Editing a nanobody against a PaaI family thioesterase

The target is a PaaI family thioesterase from Rhodospirillales: MSLETPARSFIEAIITGAPLARKLGVTLTAVGSDTIELALPFSPGNVTVGETVHGGTIASLIDIAGAGLSTLAADPARHTRGSTSSLVINYLRPANGVDLAAKGTILRAGRDTVISEIEVAGPDGKLVAKGTVTSRLA

The starting nanobody, numbered sequentially rather than by an antibody scheme: QVQLQESGGGLVQPGGSLRLSCIASGRTSSLLLIGWFRQVPGKERTFVSGILLSLGITYYVNSVKGRFTISRDRAKNTVYLQMNSLKPEDTAVYYCAAARGVDDFDYWGQGTQVTVSS

Structure prediction before any mutation:
């Protein structure tokens, strides 16, 4: 019955199959050649105080998105591994008891470096955080 | 323009092993993924396993996990499917396929027959 393509299922497993992403319940909601969208469900285990989602949880969502984009951007003739070299986040609004969505785009894909921008928002569409992820490919 | 050529199929007893090869040629630098599919006559092609060509990350459907291993040789532009502990239900034509993007597989080989006879 499903019309999902095998390529899409494979990409989803690569991006969200890591143990941390599975622990957080991160899912892939959209993906393109230079774009990614992820969902993070609210969980009481992911909060700082009350129902406010922990800044570290948000940072993990941003890092997973950036790592996913760099994985898709890697050159099969040049690269066999990748890692995050820096992660810069501005936390703009608290997220209280809500699911979050991350939308990421590649700003620049150089020879061995990918720079991505990730925006995190709640259901009201207002920006909760914005991050820049620099990924190193080797 | 990418061409894919499979080889390594054949007749094998249950519990046996085969190694399939997929040689990619042409404009291979734009490829994101190579995958193996299989087809039983009268049924749709089904995905078996795939490899991300850049970072070497692999994926397997549950029915072959632990028995099949996908790998690649970058220098030869070749992807392998090592099939161990073969069962009669693995009998099919096996196809190599390549994708340039995340939507679907764009290029297909001609297929190689694998027969596991009881």

Every structure and effect described here comes from a computed prediction of the interface, not from measurement.

1. The edit p.Ile57Arg puts a long, positively charged side chain in the binder's CDR2 loop, where Ile57 rests against target Ile14. Predicted binding is much weaker than for the starting design, which remains the current lead. The model cannot place this variant reliably, so there are no new contacts to read. A likely reason is that the charged group is costly to remove from water, and a hydrophobic isoleucine offers little in return.

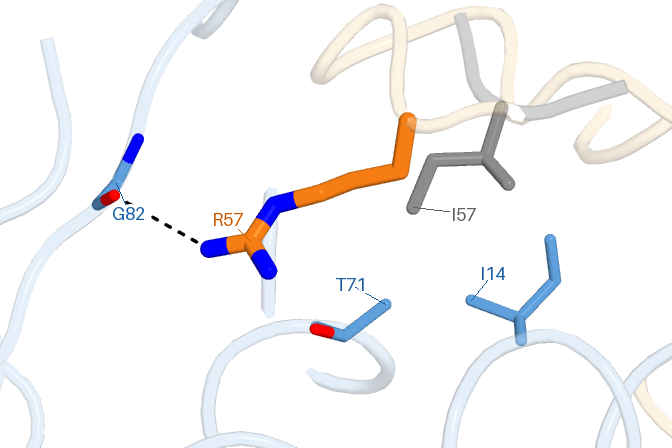
The edit p.Ile57Arg, with the old side chain in gray, the new one in orange, and target Ile14, Thr71 and Gly82 in blue. In every panel, a dashed line is a polar contact in that particular model; the discussion ignores those that don't recur across predictions.

2. This variant combines p.Ile51Val and p.Leu55Glu in CDR2. Binder Ile51 only grazes target Phe10, whereas Leu55 nestles among target Thr71, Ala74, His79, Thr80 and Arg81. The pair ranks far worse than the current lead, and no dependable binding geometry emerges. Adding charge at the well-surrounded position 55 is the more plausible cause, though this variant cannot separate the edits.

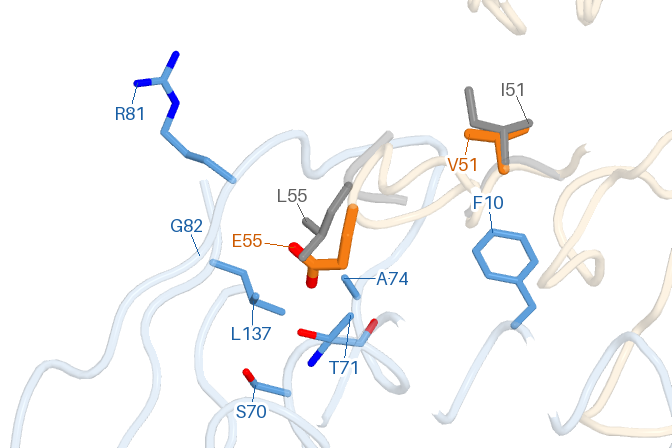
The edits p.Leu55Glu and p.Ile51Val, overlaid on the earlier pose near target Phe10, Thr71, Ala74 and Arg81.

3. Next come p.Ser54Gly in CDR2 and p.Val102Asp in CDR3. Binder Ser54 touches target Ala74 and Pro76, and Val102 sits against target Ile11, Val31 and Gly32. By the model, the variant is far less likely to bind. Its placement is uncertain. Glycine may loosen CDR2, and aspartate would bring charge to a nonpolar patch, so either edit or both could be responsible.

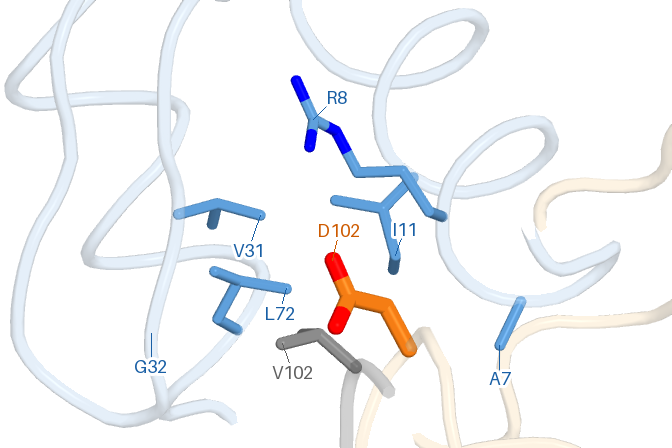
The edit p.Val102Asp, overlaid on the earlier pose near target Ile11, Val31, Gly32 and Leu72.

4. The single edit p.Leu55Asp replaces the binder leucine that contacts target Thr71, Ala74 and the stretch from His79 to Arg81. The modelled interaction gets much weaker, leaving no trustworthy pose. Although target Arg81 might look like a partner for an acid, being near an arginine does not guarantee a salt bridge. This site probably depends on nonpolar packing that a short, charged side chain cannot supply.

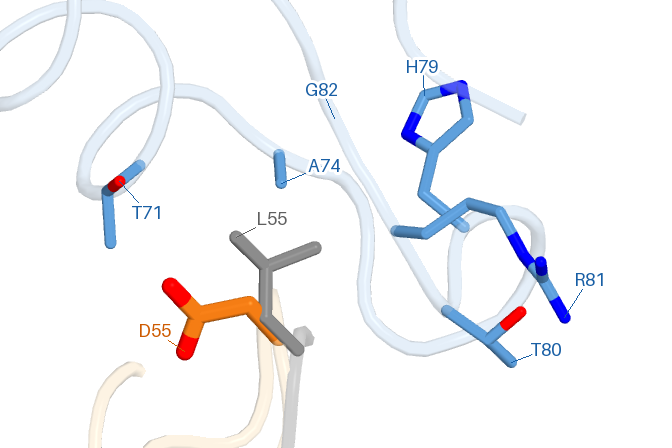
The edit p.Leu55Asp, superimposed on the earlier pose with target Thr71, Ala74 and His79 through Gly82.

5. Here p.Leu55Gly removes the side chain lying against target Thr71, Ala74 and His79 through Arg81, while p.Val102Ile enlarges the one facing target Ile11, Val31 and Gly32. Predicted binding is weaker, and the model settles on no clear arrangement. Losing the leucine's packing is a reasonable explanation, but the effect of isoleucine at binder position 102 is not isolated.

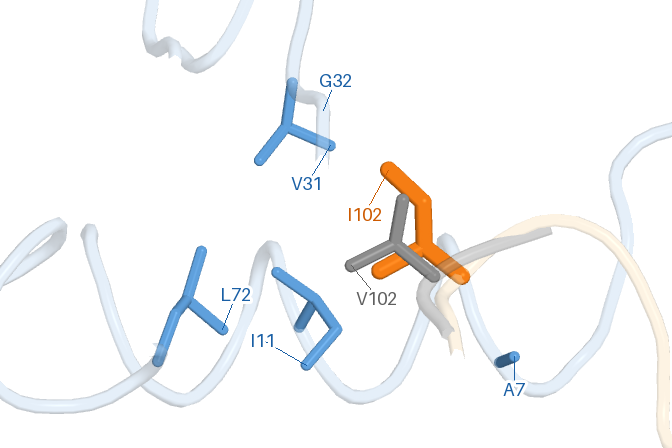
The edit p.Val102Ile, superimposed on the earlier pose with target Ala7, Ile11, Val31, Gly32 and Leu72.

6. With p.Tyr59Leu, a smaller aliphatic side chain replaces the CDR2 tyrosine that leans on target Phe10 and Ala13. The variant ranks better and becomes the current lead, so Leu59 is carried forward. It touches the same two helix residues, and the contacts alone do not explain the gain. Leucine may fit this nonpolar surface more comfortably than a ring bearing a hydroxyl.

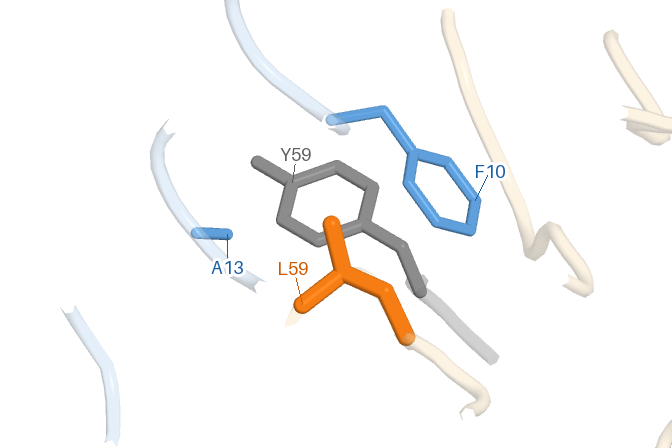
The edit p.Tyr59Leu beside target Phe10 and Ala13.

7. The edit p.Ser54Leu adds hydrophobic bulk where the binder's small serine meets Ala74 and Pro76 in a target loop. Against the current lead, the modelled interaction gets far weaker. No reliable pose shows where the leucine goes. There may be too little room for it, or serine may help CDR2 hold its shape, which would also fit the result with glycine in variant 3.

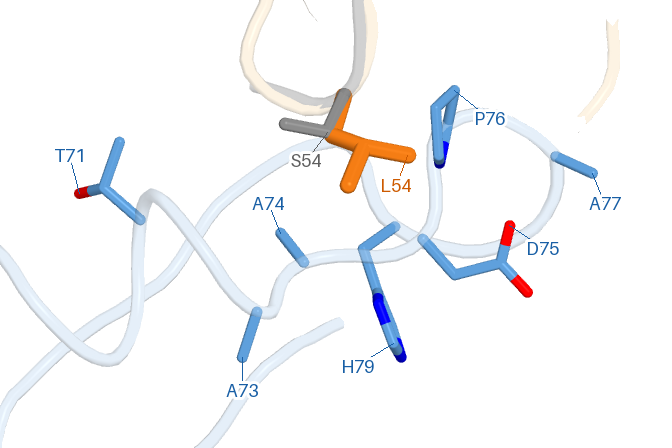
The edit p.Ser54Leu, overlaid on the earlier pose near target Ala74, Asp75, Pro76 and His79.

8. In p.Ile51Phe, an aromatic ring replaces a binder isoleucine that makes only glancing contact with target Phe10. This variant is less likely to bind, by the model. The new ring also just brushes target Phe10, so the contacts offer no explanation. Perhaps the larger residue disturbs the nanobody's own packing beneath CDR2.

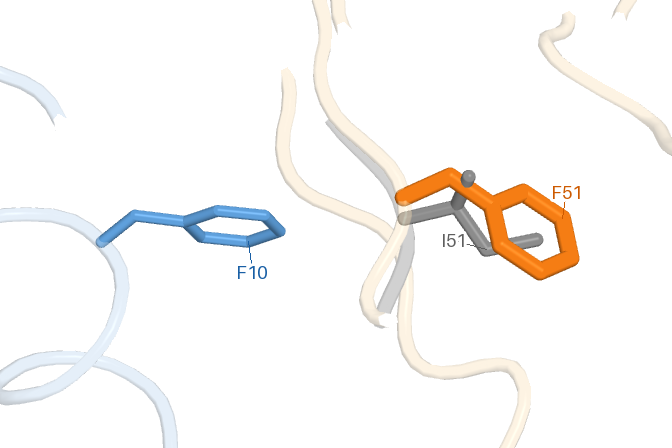
The edit p.Ile51Phe, shown with target Phe10.

9. The edit p.Leu55Ile keeps size and hydrophobicity but moves the side chain's branch point. In the current lead, Leu55 contacts target Thr71, Ala74, Thr80 and Arg81. The variant ranks worse. Isoleucine keeps the other partners but loses target Ala74, while elsewhere binder Leu32 picks up target Ile11. Shape therefore seems to matter at position 55, with branching next to the backbone fitting less well.

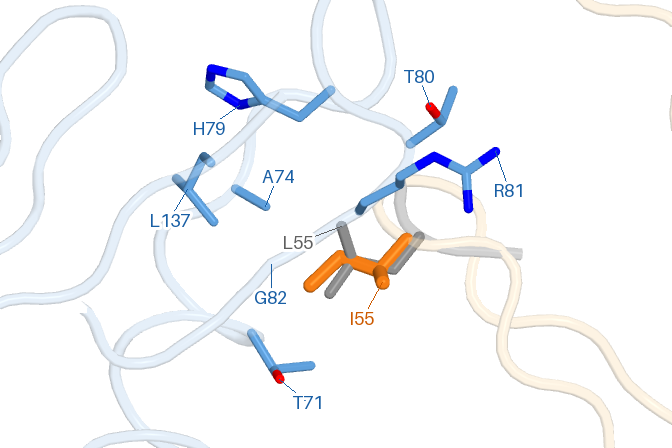
The edit p.Leu55Ile among target Thr71, Ala74, His79 through Gly82, and Leu137.

10. This variant pairs p.Leu33Val in CDR1 with p.Ile57Glu in CDR2. Binder Leu33 covers target Ala7, Phe10 and Ile11, and Ile57 meets target Ile14 along the same helix. Predicted binding is far weaker, and the complex is too uncertain to inspect. Valine may fall short of the helix, and glutamate may suit target Ile14 as poorly as arginine seems to, but their shares of the loss are unknown.

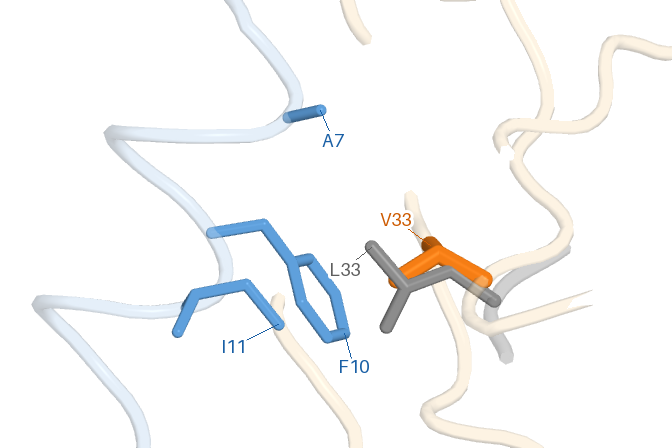
The edit p.Leu33Val beside target Ala7, Phe10 and Ile11.

11. The edits p.Leu31Glu in CDR1 and p.Ile57Phe in CDR2 arrive together. Binder Leu31 scarcely reaches target Pro76, while Ile57 lies against target Ile14. The modelled interaction gets stronger, and both edits join Leu59 in the current lead. Binder Glu31 stays at the margin, Phe57 keeps the contact with target Ile14, and binder Val102 now also reaches target Leu72. The ring may cover the hydrophobic helix more fully, while glutamate at the edge can probably stay in water. Neither edit can be credited separately.

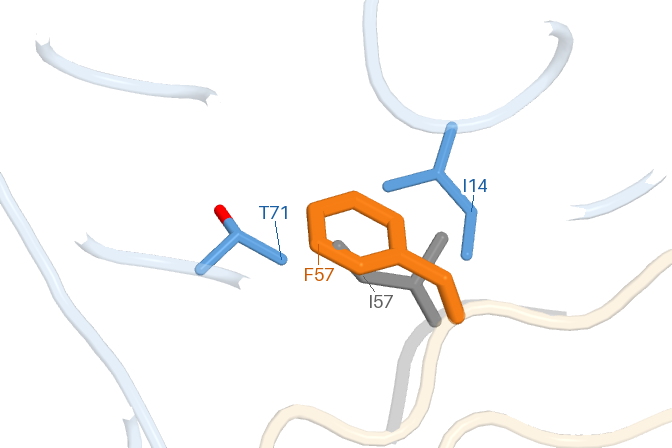
The edit p.Ile57Phe, shown with target Ile14 and Thr71.

12. With p.Leu55Asn, a neutral amide replaces the binder leucine set against target Thr71, Ala74 and His79 through Arg81. The result ranks far worse than the current lead and has no convincing placement on the target. Asparagine is uncharged and roughly leucine-shaped, which suggests that polarity is enough to upset this site even without a charge.

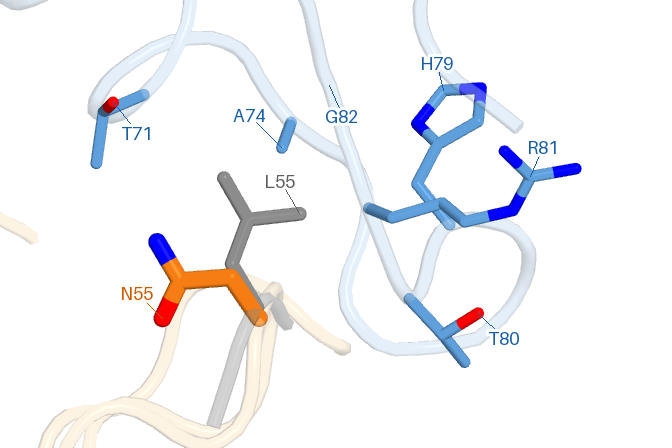
The edit p.Leu55Asn, overlaid on the earlier pose with target Thr71, Ala74 and His79 through Gly82.

13. Both p.Ser54Asn and p.Phe57Val fall in CDR2, where Ser54 adjoins target Ala74 and Pro76 and Phe57 covers target Ile14. By the model, binding is much less likely. The new contacts cannot be assigned with confidence. Asparagine may crowd or reshape the loop, and valine may be too short to reach target Ile14. Both readings fit earlier variants, but neither is tested alone here.

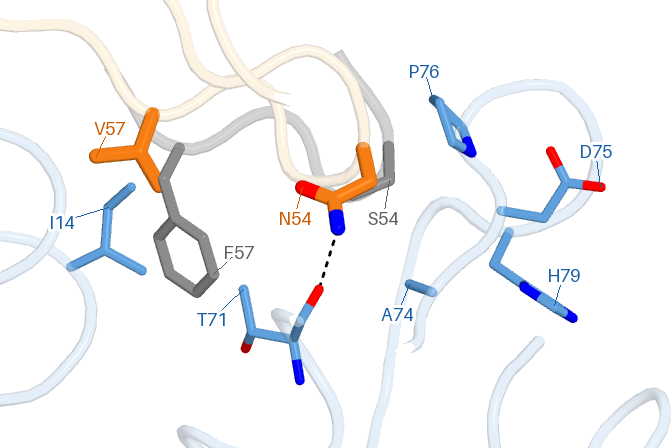
The edits p.Ser54Asn and p.Phe57Val near target Ile14, Thr71, Ala74 and Pro76.

14. The edit p.Leu55Phe places a larger, flat side chain where binder leucine meets target Thr71, Ala74, His79, Thr80 and Arg81. Predicted binding is stronger, making this variant the current lead. Phe55 gives up target His79, keeps the other partners and extends to target Gly82 and Leu137, while binder Ser54 loses touch with target Ala74. The ring probably fills space beside the target's strands that leucine leaves open, while keeping the contact nonpolar.

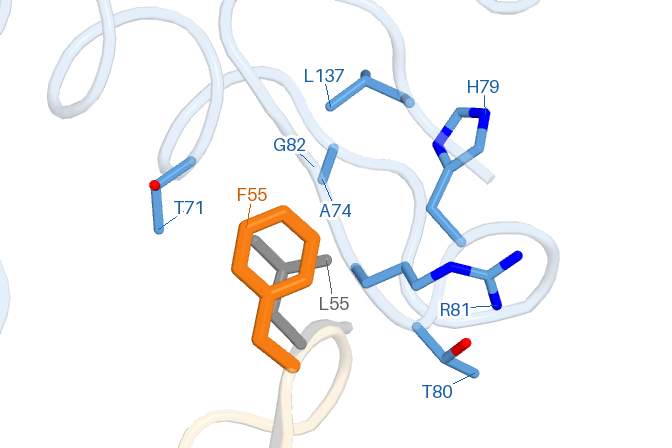
The edit p.Leu55Phe among target Thr71, Ala74, His79 through Gly82, and Leu137.

15. This variant carries p.Leu53Val and p.Thr58Val in CDR2. Binder Leu53 rests on target Pro76, and Thr58 only skims target Phe10. It ranks far worse, and the current lead is unchanged. Each valine keeps its predecessor's contact, but binder Phe55 loses target Gly82 and binder Val102 loses target Leu72. The edits may shift how the nanobody sits, although such modest contact changes do not fully explain so large a drop.

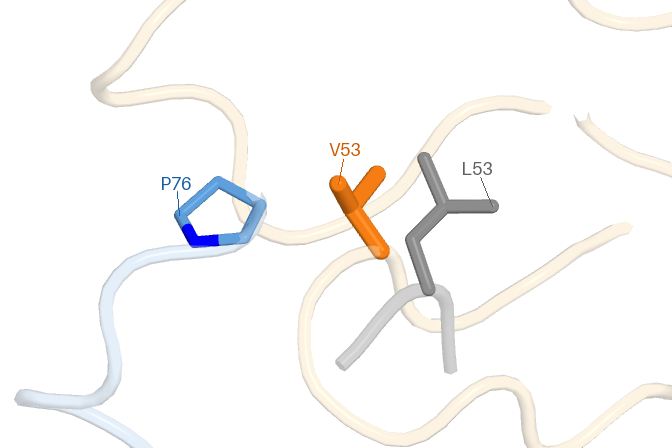
The edit p.Leu53Val beside target Pro76.

The best design overall is variant 14, which carries p.Leu31Glu, p.Leu55Phe, p.Ile57Phe and p.Tyr59Leu. It ranks far better than the starting design, and its interface is predicted with confidence.

Its sequence: QVQLQESGGGLVQPGGSLRLSCIASGRTSSELLIGWFRQVPGKERTFVSGILLSFGFTLYVNSVKGRFTISRDRAKNTVYLQMNSLKPEDTAVYYCAAARGVDDFDYWGQGTQVTVSS

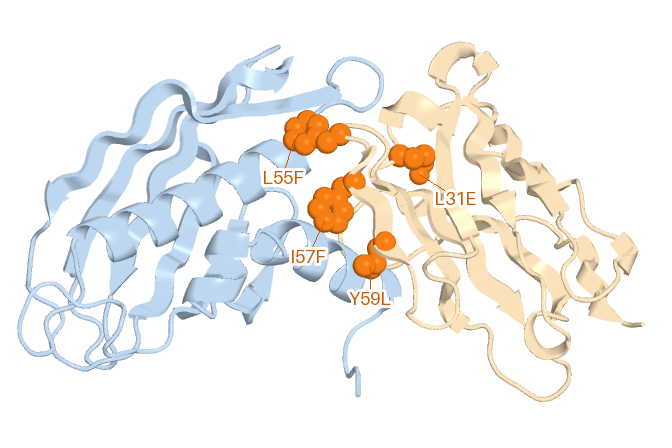
The whole final complex, with the target in pale blue, the binder in pale orange, and side chains that differ from the start as orange spheres.

For this target, the predictions favor a binder that covers the helix face formed by Pro6, Ala7, Phe10, Ile11, Ala13 and Ile14 with well-fitted hydrophobic side chains. Binder Leu33, Phe37, Leu52, Phe57, Leu59, Val102 and Phe105 provide that cover. Leucine is preferred over tyrosine at position 59, and phenylalanine looks suitable at 57, though its gain is seen only alongside Glu31. The clearest preference is at binder position 55, which faces the target site around Thr71, Arg81 and Leu137: phenylalanine ranks above leucine, and leucine above isoleucine.

Polar contacts complete the modelled interface. Binder Arg74 hydrogen-bonds to the backbone of target Pro76 and His79, binder Asp103 forms a salt bridge with target Arg8, and backbone hydrogen bonds link binder Val102 and Asp103 to target Arg8 and Thr5, respectively. No variant tests these bonds on their own.

The predictions also favor keeping the binder's small Ser54 and its Ile51 and, on the less direct evidence of paired edits, Leu33, Leu53, Thr58 and Val102. They argue against acidic or polar side chains at position 55, charge at 57, and added bulk at 51 or 54.